# Antibody edits against a bacterial multi-ubiquitin domain

The target is a bacterial multi-ubiquitin domain-containing protein, or possibly one domain of it. The site spans strands, a helix and loops, mixing charged, polar and hydrophobic side chains.

Target sequence: MSAGRKIMIYVRGRKHEAQEEQISYDEVVNLGYPNGKHGPLYEYDVTWTDGPRGEEEGILKEGEETKIIEGMRFNVKFTDKS

Starting antibody Fv: VH: EVQLLESGGGLVQPGGSLRLSCAASGFTISEYAMSWVRQAPGKGLEWVSAIFGIGGITYYADSVKGRFTISRDNSKNTLYLQMNSLRAEDTAVYYCAKGPKGQLYLDFWGQGTLVTVSS VL: DIVMTQSPDSLAVSLGERATINCKSSQSLLDDDDGENLLAWYQQKPGQPPKLLIYWADTRESGVPDRFSGSGSGTDFTLTISSLQAEDVAVYYCQQGEIMPLTFGQGTKVEIK

This is the structural model for those sequences.
């Protein structure tokens, strides 16, 4: 059952394969900005579209996790907290 | 105590398939980066695939994309590598390796399992 | 992909002498956020799996003898064994942890002269 499960999502327009039904803020940020700045002085605004029924779009906050489904799209924008 | 025990290696003909397993204990595999790294006889290390994060995000080396599938069964704390369409150049010792949270270096390695692809 | 190039390919050093291994990356491994270089060094003795020696370019893993040290920043890195012991005969690999795919140097074989 768990072996071979595959959910295709998009982060900043790039396709990624996920094998679980949820993803964290940190994972999405790392997918969106793999060489980007991370740490207490830096913040990313993470939003999604094409999400689950009833939550077709939303905001993913630092420290949070969200359910993912096939075709879900994440947008990640850098913000500077300093 | 962290332990990683690979199994499933063996002799297989070109075009064949094999599934490697890596039983993990002492930590929860879904919380860490898990990788397969291989080493052909007498050669260097080549990263093959990784799965990490609660989302189970997967990556593959170009040499194995479309032929190999990394997966895990979190209820059994076990990592897998399904290898299809095997070629002679896939002959190697395959290591299961763990990285710390948020890091891509590999702080613990299993003993490896040998895969030989030969006609 | 980040290409990792080690030099030399092999090295023969007398017991008690210094061994120096260089690793160069095709892109900077410096993480701007915390100032750490995302480079690791591994030791692989004959018939054994690799063992982590150094992470973040200069931090020794627990249990690694003081004679092993790492240095460098950006694209140029060095592993130094200050006084080679018989048990240090191995192949040494550098590895970048900056971006997927993970990549290793080609390895440096260290032998006793």
């Amino acid at each position: 059952m768990s072996a071979g499960r595959k959910i295709m999502i998009y982060v900043r327009g790039r396709k990624h394969e996920a094998q679980e039904e949820q993803i964290s803020y940190d994972e999405v940020v790392n997918l969106g900005y793999p060489n980007g700045k991370h740490g207490p002085l830096y913040e990313y605004d993470v939003t999604w579209t094409d999400g689950p029924r009833g939550e077709e779009e939303g905001i993913l906050k630092e420290g949070e996790e969200t359910k993912i489904i096939e075709g879900m799209r994440f947008n990640v924008k850098f913000t500077d907290k300093s | 105590e962290v332990q990683l025990l690979e199994s499933g290696g063996g002799l297989v003909q070109p075009g064949g398939s094999l599934r490697l397993s890596c039983a993990a204990s002492g930590f929860t595999i879904s919380e860490y980066a898990m990788s397969w790294v291989r080493q052909a006889p007498g050669k260097g290390l080549e990263w093959v695939s990784a799965i990490f994060g609660i989302g189970g995000i997967t990556y593959y080396a170009d040499s194995v994309k479309g032929r190999f599938t990394i997966s895990r069964d979190n209820s059994k704390n076990t990592l897998y590598l399904q290898m299809n369409s095997l070629r002679a150049e896939d002959t190697a010792v395959y290591y299961c390796a763990k990285g710390p949270k948020g890091q891509l270096y590999l702080d613990f390695w299993g003993q490896g399992t040998l895969v030989t692809v030969s006609s | 992909d980040i290409v990792m190039t080690q030099s030399p390919d092999s090295l023969a050093v007398s017991l008690g002498e210094r061994a120096t291994i260089n690793c160069k990356s095709s892109q900077s491994l410096l993480d701007d956020d915390d100032g750490e270089n995302l480079l690791a060094w591994y030791q692989q003795k004959p018939g054994q799996p690799p063992k982590l020696l150094i992470y973040w370019a200069d931090t020794r893993e627990s249990g690694v003898p003081d004679r092993f040290s790492g240095s460098g920043s950006g694209t140029d890195f060095t592993l130094t064994i200050s006084s080679l012991q018989a048990e240090d005969v191995a192949v040494y690999y550098c590895q970048q942890g900056e971006i997927m795919p993970l990549t290793f140097g080609q390895g440096t074989k260290v032998e006793i002269k």

All structures and binding outcomes here are computed, not measured. H: and L: mark the antibody's heavy and light chains, each numbered sequentially; residues without a prefix belong to the target. Each variant is compared with the parent, the best design so far. The starting design has no reliable pose.

## G to Y at position H:53, Y to L at H:59, D to L at L:32

True or false: this variant is predicted to bind less tightly than the parent.

Result: True. These CDR-H2 and CDR-L1 edits add a ring, remove another and drop a charge. Neither design docks convincingly, so contacts cannot explain the decline.

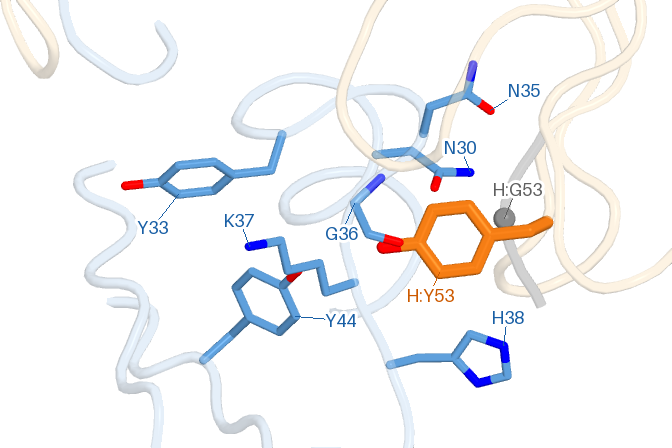
G to Y at H:53 near N30, Y33 and N35, with the old binder overlaid on the new pose (old side chain gray, new orange, target blue). In every panel, a dashed line is a polar contact in that particular model; some don't hold up in repeat predictions, and the text doesn't count them.

## G to T at position H:53

What is the expected affinity change for this variant?

Result: A decrease. Threonine restricts the backbone more than glycine does, but with the pose still uncertain, the cause is unknown.

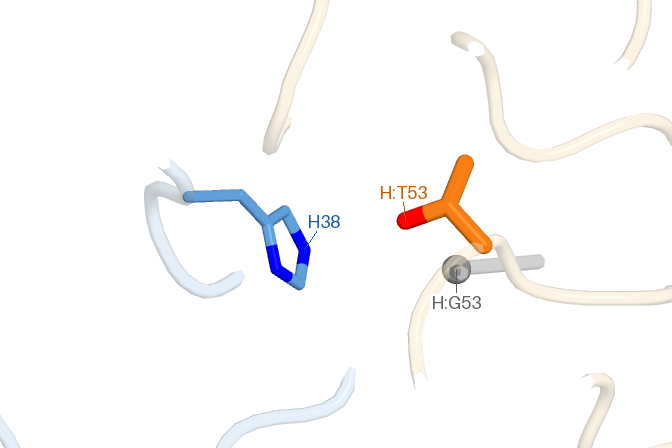
G to T at H:53 near H38, with the old binder overlaid on the new pose.

## G to N at position H:55, D to S at L:33, E to G at L:98

Do these edits improve predicted affinity over the parent?

Result: No, it is poorer. Adding an amide to CDR-H2 and removing acids from CDR-L1 and CDR-L3 yields no dependable pose to interpret.

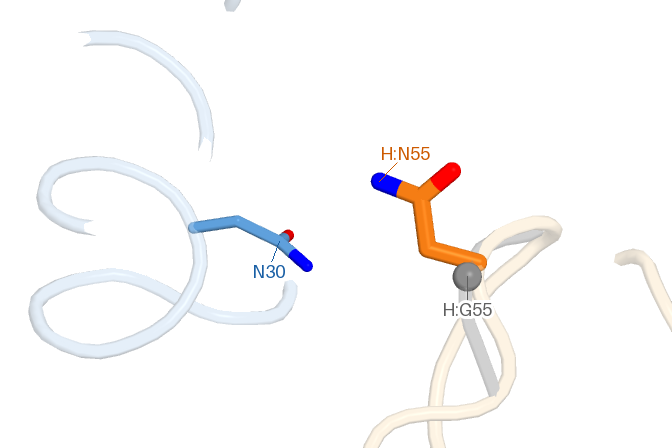
G to N at H:55 near N30, with the old binder overlaid on the new pose.

## G to A at position H:55, L to F at H:104, D to I at L:34

Where does this variant stand against the parent in predicted binding?

Result: Ahead, and it becomes the parent. A defined pose appears. H:A55 rests against I23 and hydrogen-bonds through its backbone to Q19, E20 and E27. In CDR-H3, H:F104 packs against P34, and its backbone bonds to N35. L:I34 in CDR-L1 meets Y33, G36 and K37. These nonpolar side chains plausibly suit such surfaces, though no single edit can claim the gain.

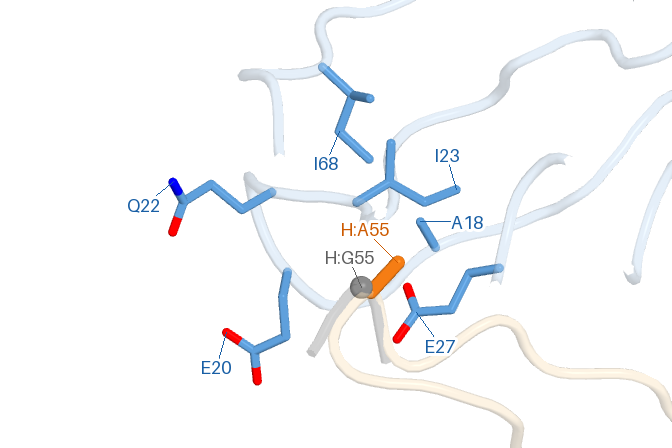
G to A at H:55 near E20, I23 and E27.

## F to L at position H:52, A to G at H:55, I to D at L:34

True or false: this variant is modelled to bind more weakly than the parent.

Result: True, much more weakly. The pose dissolves. The edits remove the H:F52 ring from L31, take a methyl group away from I23 and put a charge where L:I34 packed. Any of these could contribute.

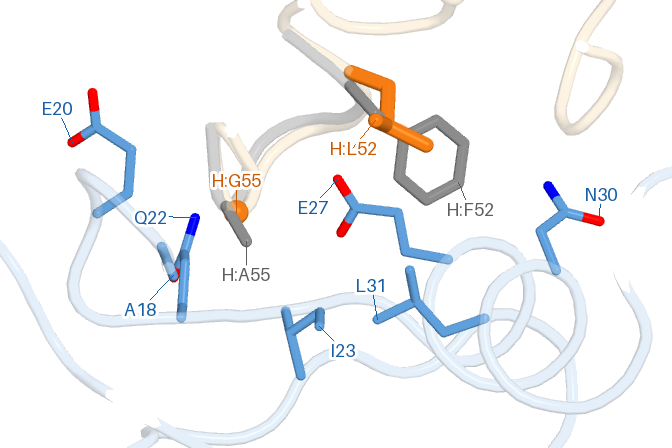
A to G at H:55 and F to L at H:52 near I23, E27 and L31.

## F to N at position H:52, Q to L at H:103, E to L at L:98

How is affinity expected to change?

Result: Hardly at all, and the parent stays. H:N52 gives up L31 and only grazes E27, H:L103 loses N35, and L:L98 trades a faint touch on R14 for one on N35. Contacts from H:Y59 to H16 and L:D33 to Y33 also vanish. These losses leave the tie unexplained.

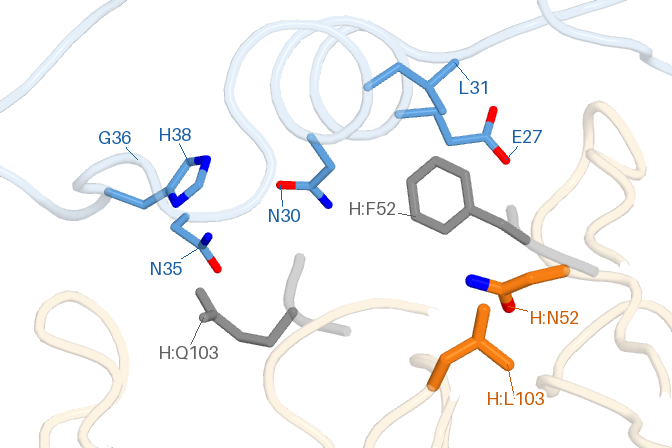
F to N at H:52 and Q to L at H:103 near E27, L31 and N35.

## F to L at position H:52, A to R at H:55, D to G at L:33

Does this variant have better predicted affinity than the parent?

Result: No, far poorer. No reliable pose remains. Arginine may be too large where H:A55 lies close to the target backbone. However, glycine also removes the L:D33 salt bridge to R12, and the ring on L31 is gone.

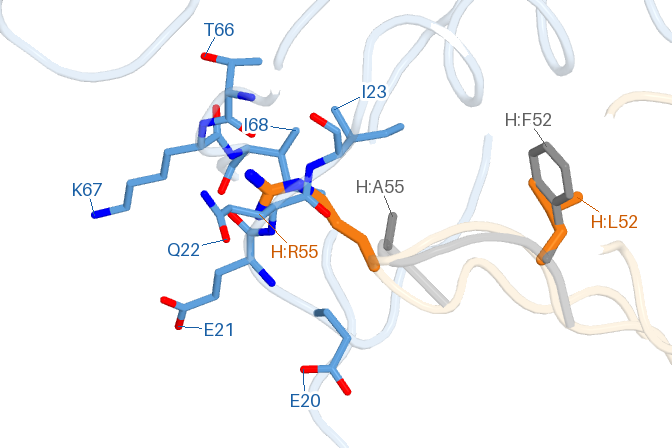
A to R at H:55 and F to L at H:52, overlaid on the parent's pose near E20, Q22 and I23.

## I to F at position H:54, A to R at H:55, I to F at L:34

How does this variant compare with the parent in modelled binding?

Result: Far behind. Docking again becomes uncertain. In the parent, H:I54 fits against Q22, I23, E27 and E65, H:A55 against I23, and L:I34 against the Y33 loop. All three grow, so crowding is a reasonable guess.

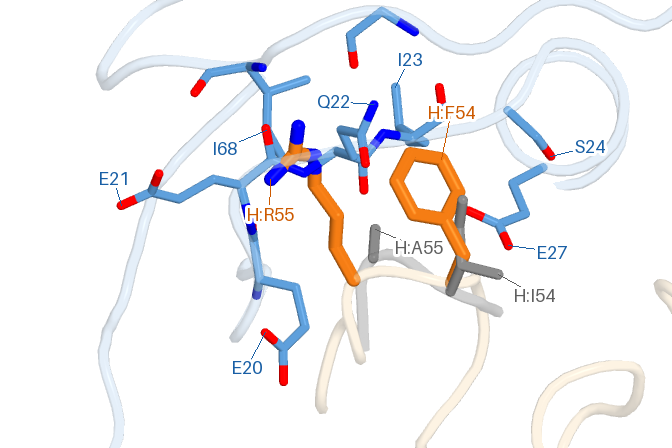
A to R at H:55 and I to F at H:54, overlaid on the parent's pose near Q22, I23 and E27.

## Y to W at position H:105

True or false: this variant is predicted to bind less tightly than the parent.

Result: False; it binds far more tightly in the model and becomes the parent. The CDR-H3 tyrosine only brushes N35, whereas tryptophan packs against it and adds a backbone hydrogen bond. L:W56 in CDR-L2 also gains contact with K37. The broader ring probably seats this target loop better.

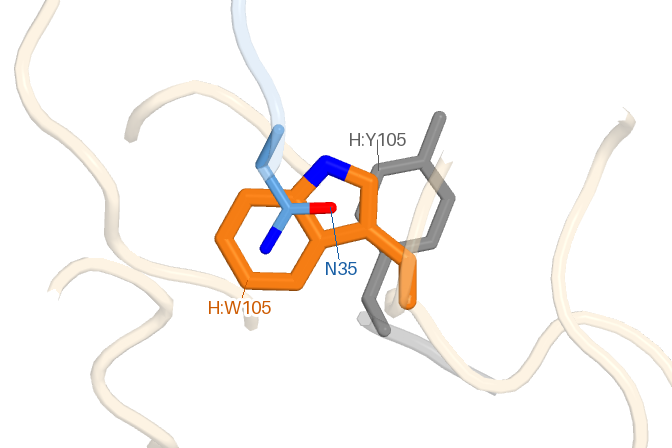
Y to W at H:105 near N35.

## Q to M at position H:103

What happens to the expected affinity?

Result: It falls. In this parent, the glutamine hydrogen-bonds to the G36 backbone. Methionine packs against N35 and H38 but lacks an amide, and packing apparently does not repay the lost bond.

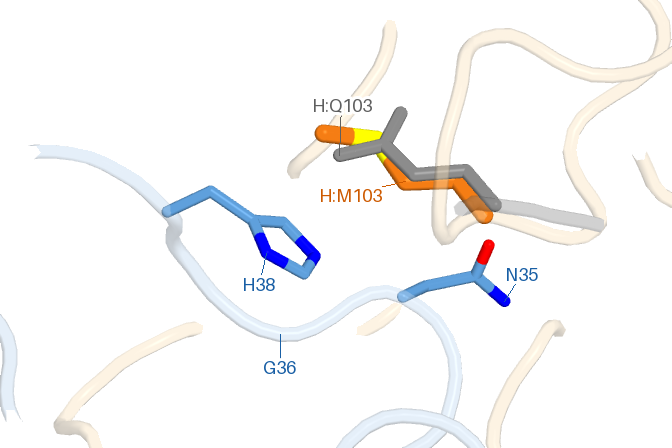
Q to M at H:103 near N35, G36 and H38.

## G to S at position H:56, L to I at L:38, E to L at L:98

Is predicted affinity better than the parent's?

Result: Yes, and all three edits carry forward. H:S56 keeps glycine's backbone bond to Q19 and adds packing there, while H:T58 gains a hydrogen bond to Q19. L:38 still meets N35, and L:98 still skims R14 and P34. The new contacts suggest serine matters most, but it is not tested alone.

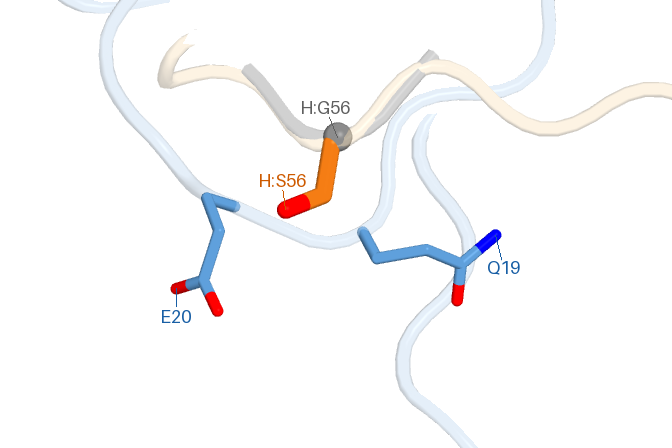
G to S at H:56 near Q19 and E20.

## F to L at position H:52

Where does this variant fall relative to the parent in computed binding?

Result: Behind. Phenylalanine now lies against E27, N30 and L31 of the helix, which leucine scarcely reaches. H:I54 also loses packing on E27, and H:T58 its bond to Q19. In this pose, the ring seems to support neighbouring CDR-H2 contacts.

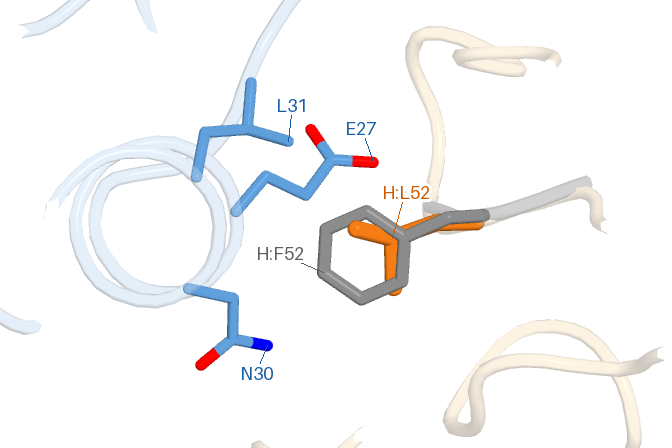
F to L at H:52 near E27, N30 and L31.

## I to M at position H:54, F to I at H:104, I to M at L:34

True or false: modelled binding is weaker for this variant than for the parent.

Result: True. H:M54 adds contact with S24, and L:M34 reaches G36 and Y44 but loses the backbone bond to K37. H:I104 leaves P34, and H:F52 slips off E27 and N30. The flexible methionines' extra reach apparently cannot offset those losses.

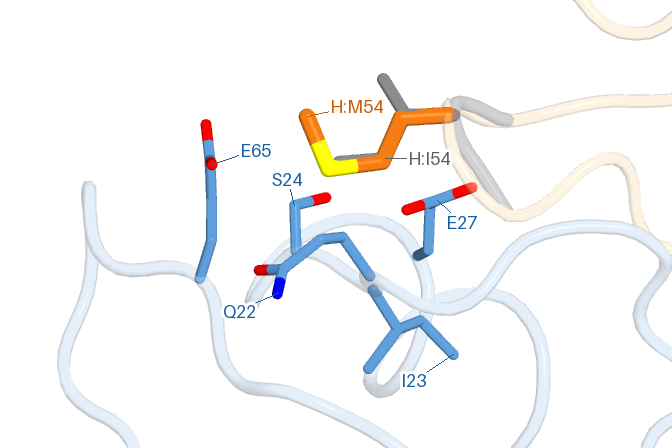
I to M at H:54 near I23, S24, E27 and E65.

## Y to L at position H:59, E to D at L:36, I to Q at L:38

What affinity change is expected here?

Result: A decrease. L:D36 preserves the K37 salt bridge, L:Q38 still packs against N35, and new contacts form at N30 and Y44. The likeliest cost is at H:59: tyrosine packs against and hydrogen-bonds to H16, while leucine hardly touches it.

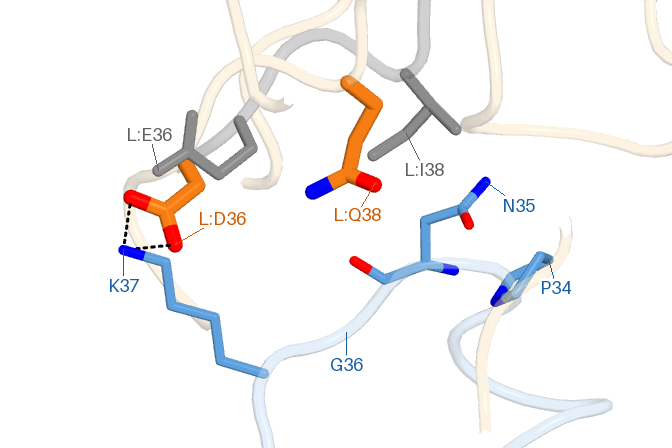
E to D at L:36 and I to Q at L:38 near N35 and K37.

## Q to M at position H:103, D to E at L:31, E to A at L:36

Do these edits raise predicted affinity above the parent's?

Result: No, it is about equal, so the parent stays. H:M103 loses the G36 bond, and L:A36 the K37 salt bridge. The longer L:E31 keeps Y33 and gains a salt bridge to R12, while the H:G102 backbone bonds to N30. Gains and losses may cancel.

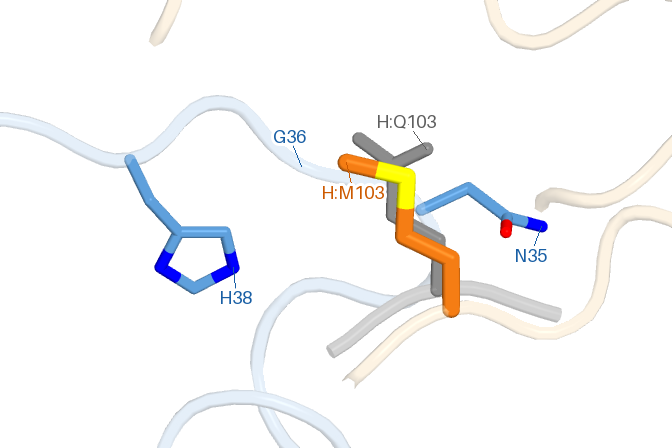
Q to M at H:103 near N35, G36 and H38.

## S to G at position H:56, F to L at H:104, L to N at L:98

Where does predicted binding place this variant against the parent?

Result: Far behind. H:L104 retains the P34 and N35 contacts, and L:98 remains marginal. H:G56 loses its backbone bond and packing with Q19, and H:T58 loses Q19 too. Greater flexibility may loosen CDR-H2, although glycine makes that backbone bond in an earlier parent.

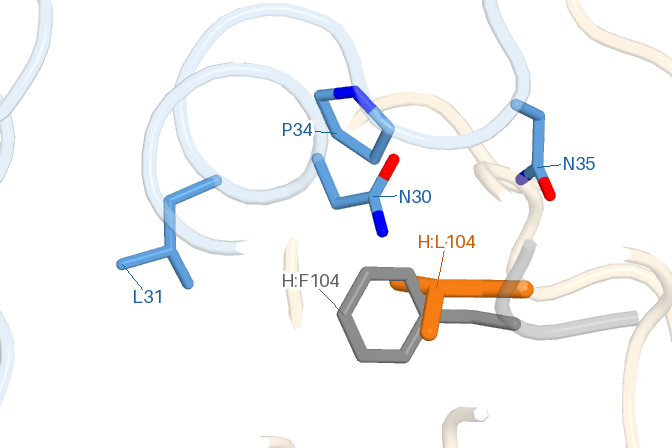
F to L at H:104 near L31, P34 and N35.

## F to W at position H:52, Y to V at H:59, G to V at L:97

True or false: this variant is expected to bind less tightly than the parent.

Result: True. H:W52 keeps L31 but loses E27 and N30, and H:V59 no longer holds H16. In CDR-L3, L:V97 replaces a backbone bond to N35 with packing. H:I54 gains S24, evidently too little to compensate.

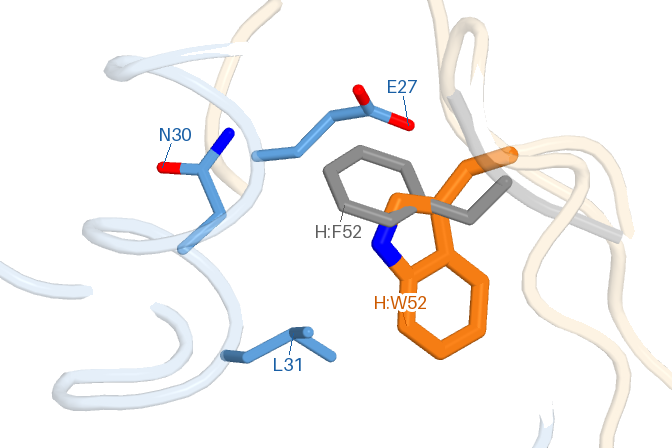
F to W at H:52 near E27, N30 and L31.

## The best design and what the target wants

The best design carries H:A55, H:S56, H:F104, H:W105, L:I34, L:I38 and L:L98. It has a confident modelled interface and is predicted to bind far better than the start.

Final sequence: VH: EVQLLESGGGLVQPGGSLRLSCAASGFTISEYAMSWVRQAPGKGLEWVSAIFGIASITYYADSVKGRFTISRDNSKNTLYLQMNSLRAEDTAVYYCAKGPKGQFWLDFWGQGTLVTVSS VL: DIVMTQSPDSLAVSLGERATINCKSSQSLLDDDIGENILAWYQQKPGQPPKLLIYWADTRESGVPDRFSGSGSGTDFTLTISSLQAEDVAVYYCQQGLIMPLTFGQGTKVEIK

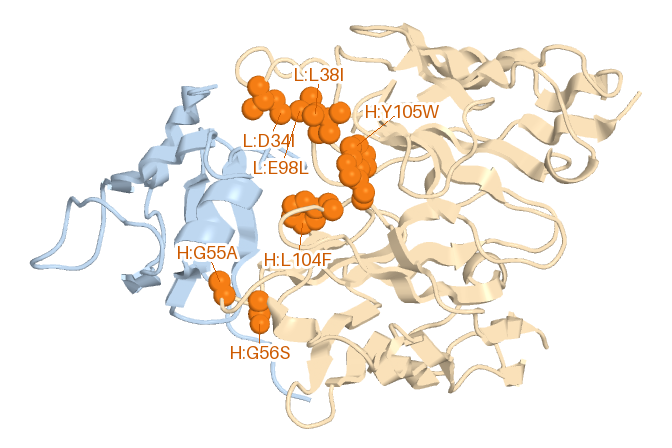
The final complex, with the target pale blue, the binder pale orange and side chains that differ from the start as orange spheres.

Along the target's H16 to L31 stretch, the predictions favor small side chains at H:55 and H:56, alanine and serine, where the backbones pair. Around them, they favor phenylalanine at H:52 against the helix, isoleucine at H:54 and tyrosine at H:59 for H16.

At the Y33 to K37 loop, the clearest predicted gain comes from tryptophan at H:105 against N35. The favored design also places an amide at H:103 for G36, phenylalanine at H:104 over P34, isoleucine at L:34 and glycine at L:97. Acids at L:33 and L:36 complement R12 and K37, though the K37 bridge appears replaceable.

The predictions argue against tyrosine or threonine at H:53 and against leucine at H:52. With less certainty, since these come only in combinations, they also disfavor arginine at H:55, returning H:55 or H:56 to glycine, and losing the H:59 ring.